# Editing an antibody Fv against a HicB family protein

Our target is a bacterial HicB family protein: MGNYDKYTYKTIWSEEDQEFVGLCEEFPSLSYLNPDRHQAYEGIVNLAKDVILDLKSTDEPIPKPHYLDRLHQLTS

Our starting Fv, numbered sequentially along its heavy (H:) and light (L:) chains, is: VH: EVQLVESGAEVKKPGSSVKVSCKASGYTFTDYAVHWVRQAPGQGLEWMGGIIPIYGTAYYAQKFQGRVTITADESTSTAYMELSSLRSEDTAVYYCARDKESYPGIMRVWGQGTTVTVSS VL: QSALTQPASVSGSLGQSVTISCTGTSSDVGKLYYLSWYQQHPGKAPNLMIYETKRASGVSNRFSGSKSGNTASLTISGLQAEDEADYYCSSMIRYMRKVFGGGTKLTVL

A model of the two together, with the target as the first chain:
């Protein structure tokens, strides 16, 4: 039901904010910052989960996990 | 220097449309969302919508869904907001704003504002 | 009407501290994601003061922000005349969509 576990996440460094930035490919306008890299990662995962719940509550489209496109390319 | 420069003031009649431009400079236009925020005389700030130029996807406040169209022209680094079926209540200053780096939706850079007056 | 509730006005004397609250009254805004505070002087564009709980670049350390539960606070210490302005909070309501609080007029006595 929740696709947030199957989304593609990463962390990058922000020199301006002196923190790690958690990012999600499927939600390019979301971020979660923390001085600790692990917490930035966990934060963006949790944020994506909350955003999906909100989108479901308003009957809005949920992004398709990018791994599905990559799997298609590998099996084609 | 990061700047957003908006088009000049406009006087419009009820029932017409207005299209405000927001010319961006000093950064990679496609990398940041642009938001539109209006403020009627004596009133608070009201978020209207925004666009992520590289994806071309616009998002709107429910109140403006169906009346507002937000677009971006990458070749001129310009965002546009068009509001149709104008009413006197649409008299306001219209601002464009750009996201802070790393924080989508936190509006760090603001245009100077465009006054739109709707009167008969 | 806004999903973010602010007091309409607050006041304080020079040198004192004031706190402006911002409360998310619905599940859409109650987590206050991407909380930010803006200062606006008459006739000017808004200016970003606080993002989450951090000061924006160039903002005096007299400004501080906090959030707990569904409520955020902007605190201004050592009030100065130039602090007299309107203050707005903002938060994400849905992906890519923002809402502003109704605004608070700060009067410096």
């Amino acid at each position: 039901m929740g696709n947030y576990d199957k989304y593609t996440y990463k962390t990058i460094w922000s020199e301006e904010d002196q923190e790690f930035v958690g990012l999600c490919e499927e939600f390019p306008s979301l971020s979660y910052l923390n001085p600790d890299r692990h917490q930035a990662y966990e934060g963006i995962v949790n944020l994506a989960k909350d955003v999906i719940l909100d989108l479901k509550s308003t009957d809005e489209p949920i992004p398709k996990p990018h791994y599905l496109d990559r799997l298609h390319q590998l099996t084609s | 220097e990061v700047q957003l420069v908006e088009s000049g003031a406009e006087v419009k009649k009820p029932g017409s449309s207005v299209k405000v431009s927001c010319k961006a400079s000093g950064y990679t236009f496609t990398d940041y969302a642009v938001h539109w925020v209006r403020q009627a005389p004596g009133q608070g700030l009201e978020w209207m919508g925004g666009i992520i130029p590289i994806y071309g996807t616009a998002y709107y406040a429910q109140k403006f869904q169906g009346r507002v169209t937000i677009t971006a022209d990458e070749s001129t680094s310009t965002a546009y907001m068009e509001l149709s079926s104008l009413r006197s209540e649409d008299t306001a200053v219209y601002y464009c704003a750009r996201d802070k780096e790393s924080y989508p939706g936190i509006m760090r850079v603001w245009g100077q504002g465009t006054t739109v007056t709707v009167s008969s | 009407q806004s999903a973010l509730t602010q007091p309409a006005s607050v006041s304080g004397s020079l040198g004192q501290s004031v706190t402006i609250s911002c409360t998310g009254t619905s599940s859409d805004v109650g987590k206050l994601y991407y909380l930010s505070w803006y200062q606006q002087h008459p006739g000017k564009a808004p200016n970003l003061m606080i993002y989450e709980t951090k000061r924006a670049s160039g903002v005096s350390n007299r400004f501080s922000g906090s959030k707990s539960g569904n409520t955020a606070s902007l605190t201004i210490s050592g009030l100065q005349a130039e602090d007299e302005a309107d203050y707005y909070c903002s938060s994400m309501i849905r992906y890519m969509r923002k809402v502003f609080g109704g605004g608070t007029k700060l009067t410096v006595l």

Every structure and binding outcome here comes from computation rather than measurement.

## The light and heavy CDR loops

We begin with L:Y95F, and the call is no difference in predicted binding. In CDR-L3, L:Tyr95 rests against target Phe27, Ser29, Leu30 and Val51 and hydrogen-bonds to the Ser29 backbone. Phenylalanine lets go of Ser29, keeps the three hydrophobic partners and adds target Leu55. The hydroxyl therefore looks dispensable, but with nothing gained, we keep tyrosine.

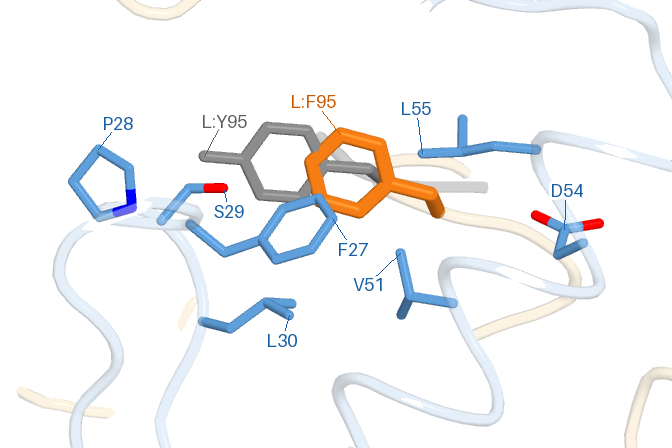
L:Y95F, with the old side chain gray, the new one orange, and target residues including Phe27, Ser29, Leu30 and Val51 blue. Each close-up shows one of several predicted models, with close polar atoms joined by dashes; the text counts only contacts that most of the models share.

Next comes H:Y103V, whose predicted effect on binding is neutral. This CDR-H3 residue leans on target Leu33 as either tyrosine or valine, so a modest hydrophobic side chain seems sufficient. L:Tyr51 and L:Lys54 also settle against target Asp17. We stay with the starting design.

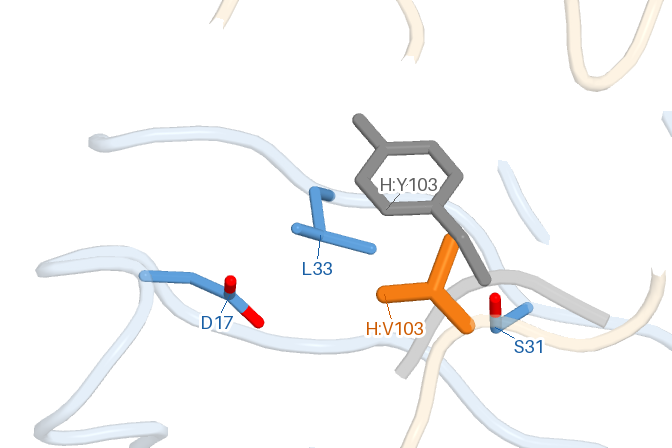
H:Y103V with target Asp17, Ser31 and Leu33.

Binding-wise, the L:Y34L variant is predicted to be impaired. In CDR-L1, L:Tyr34 touches target Leu30 and hydrogen-bonds to the backbone of target Ser31. With leucine, the complex has no reliable modelled arrangement. Ring and hydroxyl disappear together, so this step cannot tell us which matters. Tyrosine stays.

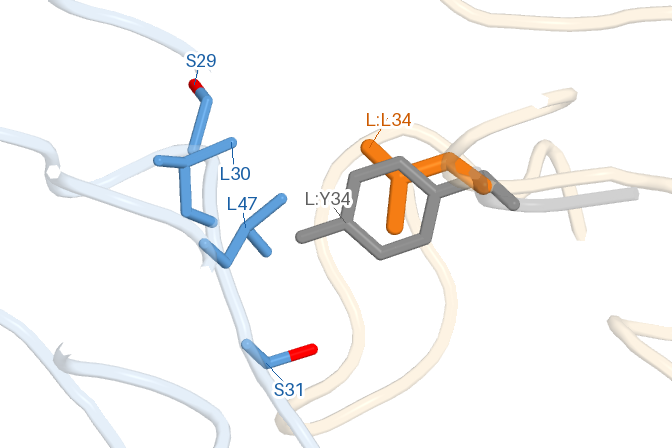
L:Y34L with target Ser29, Leu30, Ser31 and Leu47.

For H:E101H, the call is worse predicted binding. H:Glu101 in CDR-H3 sits near target Glu16, and you might expect removing one of two negative charges to help. Histidine finds no consistent partner, and a second like-charge pairing, L:Asp28 with target Asp54, also disappears. These contacts don't explain the setback, and we keep glutamate.

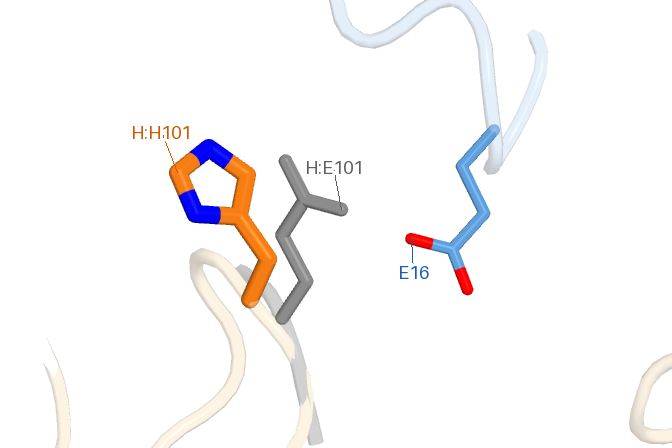
H:E101H with target Glu16.

Now L:Y95H, where the computed effect on binding is unfavorable. Tyrosine's contacts with target Phe27, Ser29, Leu30 and Val51 give way to a placement too uncertain to interpret. Histidine is aromatic, but it is smaller and more polar, and probably a poor match for this oily patch. We drop the edit.

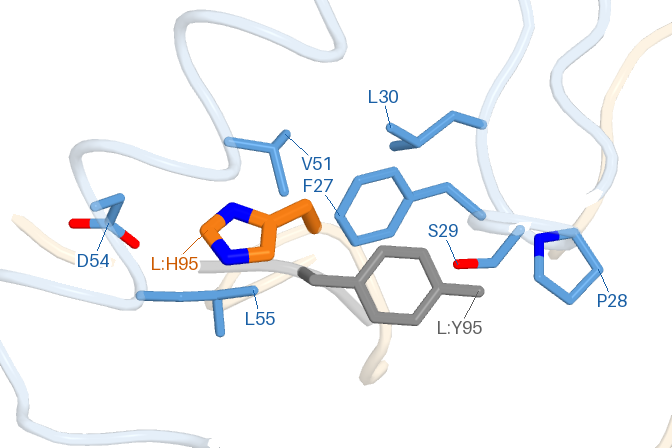
L:Y95H with target residues including Phe27, Ser29, Leu30 and Val51.

## CDR-H1 and CDR-H3

In binding terms, the H:V34I variant is predicted to be improved. Neither valine nor isoleucine at this CDR-H1 position makes a lasting target contact, so the interface offers no direct explanation. Perhaps the extra carbon adjusts packing within the antibody and supports its loops. We carry H:V34I forward in the best design so far.

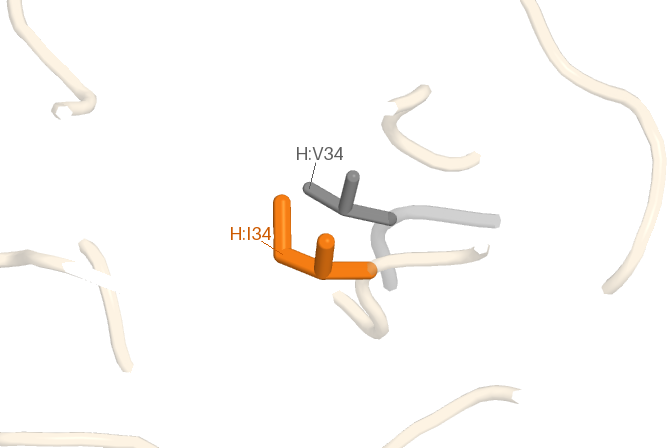
H:V34I, with no target residue near enough to draw.

On that background we try H:P104N, and the call is worse predicted binding. H:Pro104 in CDR-H3 lies along target Ser29, Leu30 and Ser31, whereas asparagine only grazes the two serines. Its neighbors suffer too: H:Ser102 loses target Val21 and its bond to Ser31, and H:Tyr103 loses target Leu33. Despite some new light-chain packing, the loop appears to miss proline's rigidity. Proline stays.

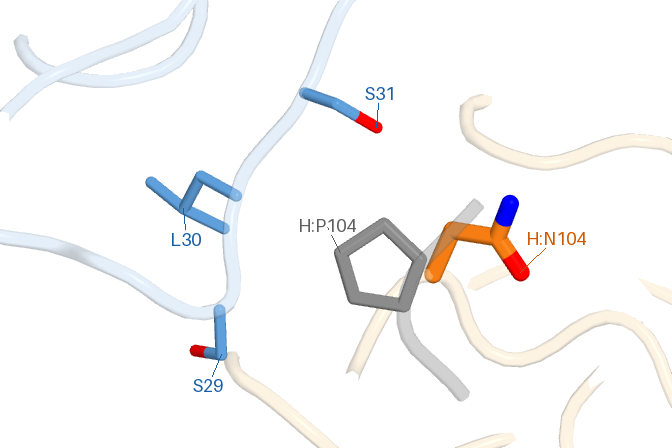
H:P104N with target Ser29, Leu30 and Ser31.

For H:S102G, the predicted effect on binding is strongly unfavorable. H:Ser102 nestles against target Val21 and Leu33 and makes a backbone hydrogen bond to target Ser31. Glycine keeps the bond but loses the packing. Contacts elsewhere shift as well, with H:Pro104 trading target Leu30 for Pro28 and L:Lys31 losing its salt bridge to target Asp50. This small side chain may help seat the whole Fv, and we retain it.

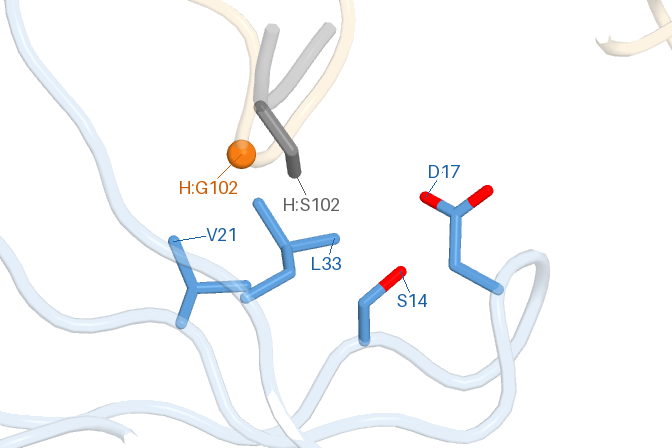
H:S102G with target Ser14, Asp17, Val21 and Leu33.

## The two CDR3 loops

As for binding, the L:Y95L variant is predicted to be severely impaired. Where tyrosine covers the target patch around Phe27, Leu30 and Val51, leucine yields no dependable placement. Hydrophobicity alone is apparently not enough, since a branched side chain lacks a ring's broad, flat face. The best design so far stands.

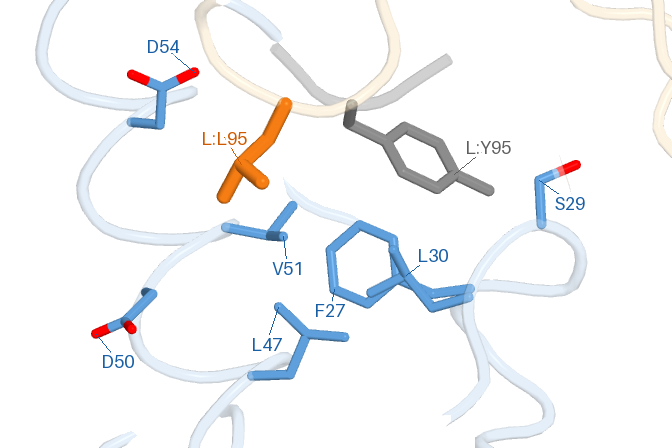
L:Y95L laid onto the earlier design's pose, with target residues including Phe27, Leu30 and Val51.

With H:P104V, the call is worse computed binding. Proline's contact with target Ser29 through Ser31 shrinks to a brush against Ser31. L:Tyr95 also loses its bond to target Ser29, and H:Arg108 loses a salt bridge to target Glu16. A polar and a nonpolar replacement both fall short, which points to proline's particular shape. We keep it.

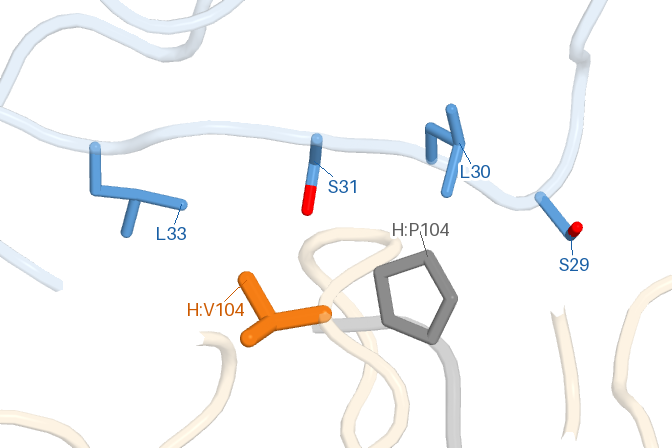
H:P104V with target Ser29, Leu30, Ser31 and Leu33.

The next step is L:R94Y, and its modelled effect on binding is unfavorable. In the best design so far, L:Arg94 of CDR-L3 forms a salt bridge with target Asp54. Tyrosine instead rests on target Thr58. That packing probably cannot repay the loss of a positive charge beside an acidic surface, so we discard the edit.

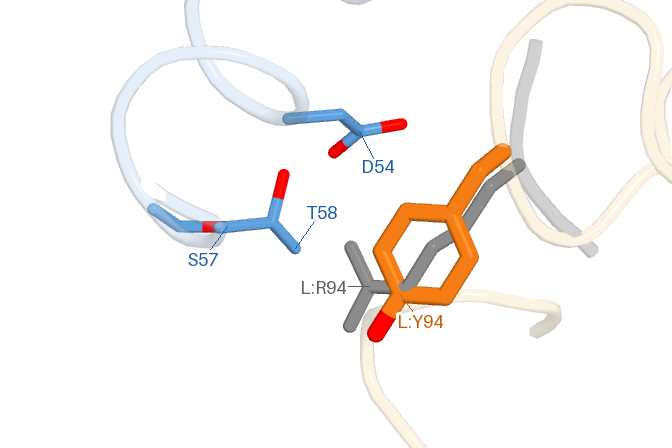
L:R94Y with target Asp54, Ser57 and Thr58.

## The light-chain face

Binding-wise, the L:Y34F variant is predicted to be improved. Phenylalanine gives up the hydrogen bond to the target Ser31 backbone, but its packing extends from target Leu30 to Ser31 and Leu47. Elsewhere, L:Lys54 gains a salt bridge to target Asp17. Remember that leucine fares worse here: together, the two edits suggest that the ring is the useful part, and that it fits more snugly without the hydroxyl. We carry forward H:V34I+L:Y34F.

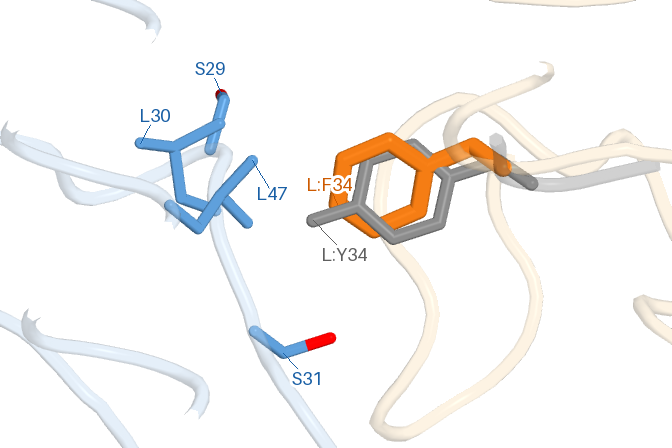
L:Y34F with target Ser29, Leu30, Ser31 and Leu47.

For L:K54H, the call is far worse predicted binding. From CDR-L2, L:Lys54 forms salt bridges with both target Asp17 and Glu19, while histidine manages only a hydrogen bond to Glu19. Being shorter and mostly uncharged at neutral pH, it probably cannot satisfy this acidic pair. Lysine stays.

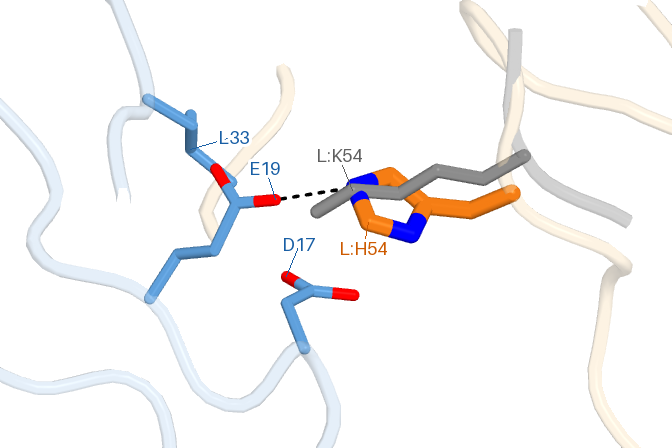
L:K54H with target Asp17, Glu19 and Leu33.

Then we have L:R94K, whose predicted effect on binding is favorable. Arginine's partners vary between designs, and at this point it simply lies against target Thr58. Lysine forms salt bridges with target Asp54 and Glu60, hydrogen-bonds to Thr58 and the Asp54 backbone, and packs against Leu55, Thr58 and Glu60. The charge is the same, so the gain likely comes from how its compact tip fits among these oxygens. The best design so far becomes H:V34I+L:Y34F+L:R94K.

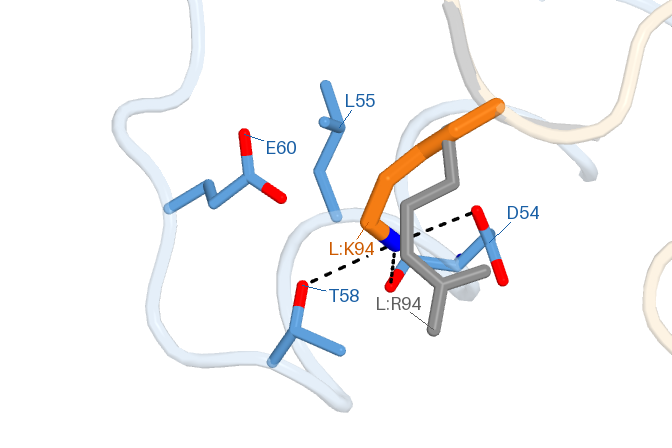
L:R94K with target Asp54, Leu55, Thr58 and Glu60.

## CDR-L3 and CDR-H3

On this background, the L:Y95H variant is predicted to be greatly impaired in binding. Tyrosine still holds its hydrophobic patch and its bond to target Ser29, while the histidine variant again cannot be placed with confidence. The new lysine next door does not appear to compensate, and we keep tyrosine.

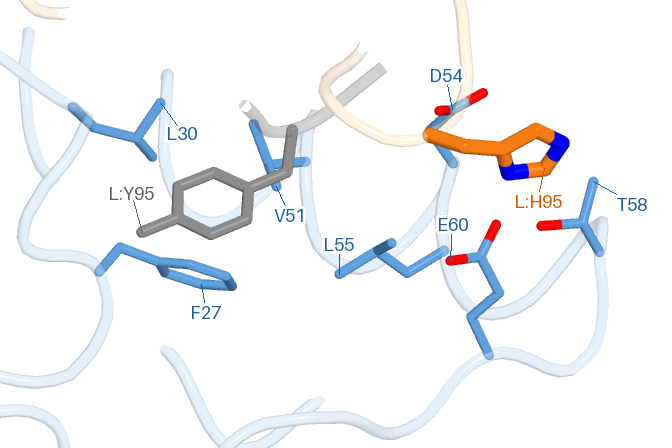
L:Y95H laid onto the earlier design's pose, with target residues including Phe27, Leu30, Val51 and Leu55.

We also revisit H:S102G, and the call is far worse predicted binding. Serine touches target Val21 and Leu33 and bonds to Ser31 as before, but this time glycine gives no trustworthy arrangement to inspect. Lost packing and a looser backbone are both plausible causes. Serine stays.

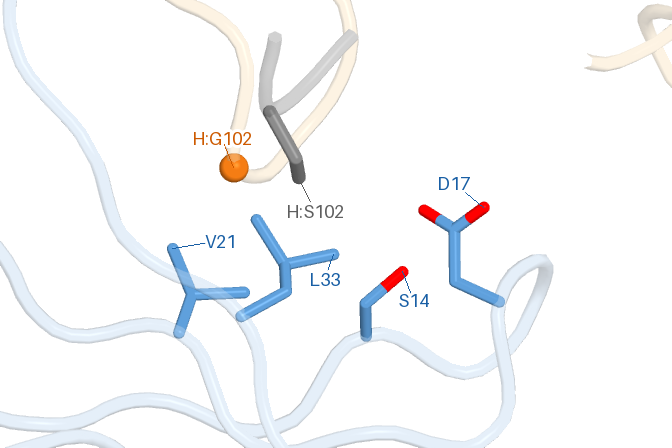
H:S102G with target Ser14, Asp17, Val21 and Leu33.

For H:E101R, the computed effect on binding is strongly unfavorable. Reversing the charge could in principle create a salt bridge with glutamate's neighbor, target Glu16. Instead, arginine lies against target Ile12 and near Lys10, another like charge. Although new contacts appear, H:Pro104 loses target Leu30 and L:Lys31 loses its bridge to target Asp50. Given the histidine result too, glutamate may help position the loop, and we leave it in place.

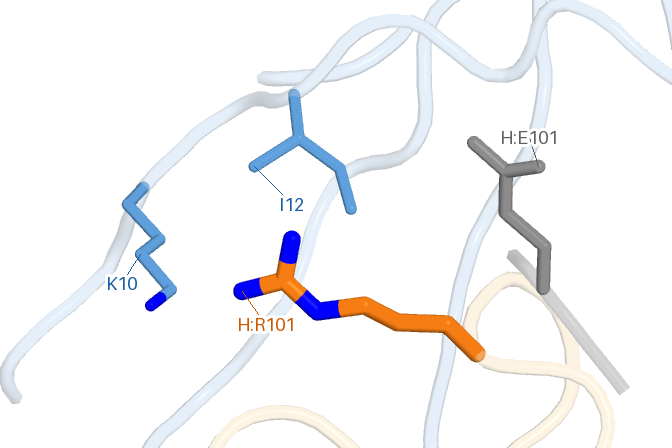
H:E101R, with the old binder laid onto the new pose, beside target Lys10 and Ile12.

Binding-wise, the L:Y95L variant of this design is predicted to be badly impaired. Leucine touches target Leu55 and Glu60, abandoning Phe27, Ser29, Leu30 and Val51. Its neighbor L:Lys94 loses both hydrogen bonds and its packing against target Glu60. The ring thus seems both to cover the patch and to steady the adjacent lysine. We keep tyrosine.

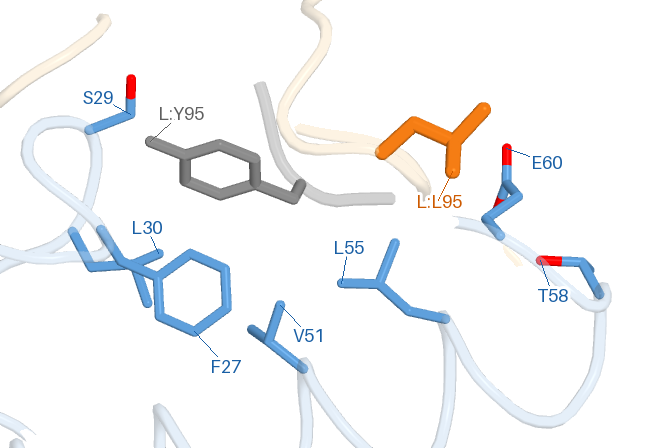
L:Y95L with target residues including Phe27, Leu30, Leu55 and Glu60.

## The whole interface

The overall best design is H:V34I+L:Y34F+L:R94K. It is predicted to bind far better than the start, and its interface is modelled with confidence.

Here is its sequence: VH: EVQLVESGAEVKKPGSSVKVSCKASGYTFTDYAIHWVRQAPGQGLEWMGGIIPIYGTAYYAQKFQGRVTITADESTSTAYMELSSLRSEDTAVYYCARDKESYPGIMRVWGQGTTVTVSS VL: QSALTQPASVSGSLGQSVTISCTGTSSDVGKLYFLSWYQQHPGKAPNLMIYETKRASGVSNRFSGSKSGNTASLTISGLQAEDEADYYCSSMIKYMRKVFGGGTKLTVL

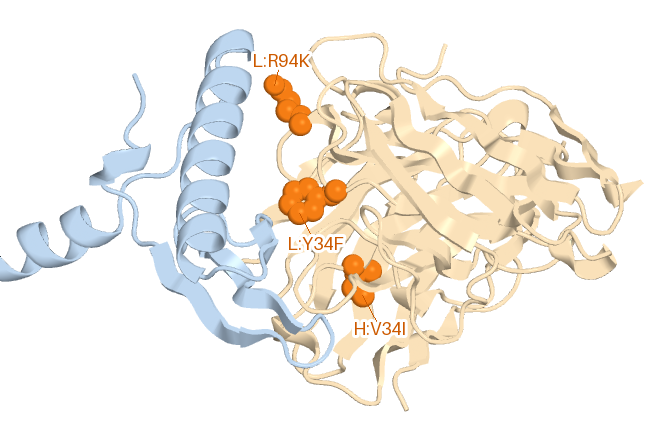
The final complex, with the target pale blue, the binder pale orange, and side chains that differ from the start as orange spheres.

So what does this target want? Around its Phe27, Leu30, Leu47 and Val51, the predictions favor six-membered aromatic rings: phenylalanine at L:34, and tyrosine at L:95, where phenylalanine does about as well in the starting design. At its acidic sites they favor lysines, with L:Lys54 meeting target Asp17 and Glu19, and L:Lys94 meeting target Asp54 and Glu60.

In CDR-H3, they favor the close fit of H:Ser102 against target Val21 and Leu33, and rigid H:Pro104 along target Ser29 and Leu30, while H:103 accepts tyrosine or valine. Away from direct contact, they prefer isoleucine to valine at H:34.

The predictions argue against leucine in place of either light-chain ring, histidine at L:95, giving up the positive charge at L:54 or L:94, glycine at H:102, and asparagine or valine at H:104. They also caution against assuming that a like-charge pair needs repair, since H:Glu101 fares better than either replacement tried.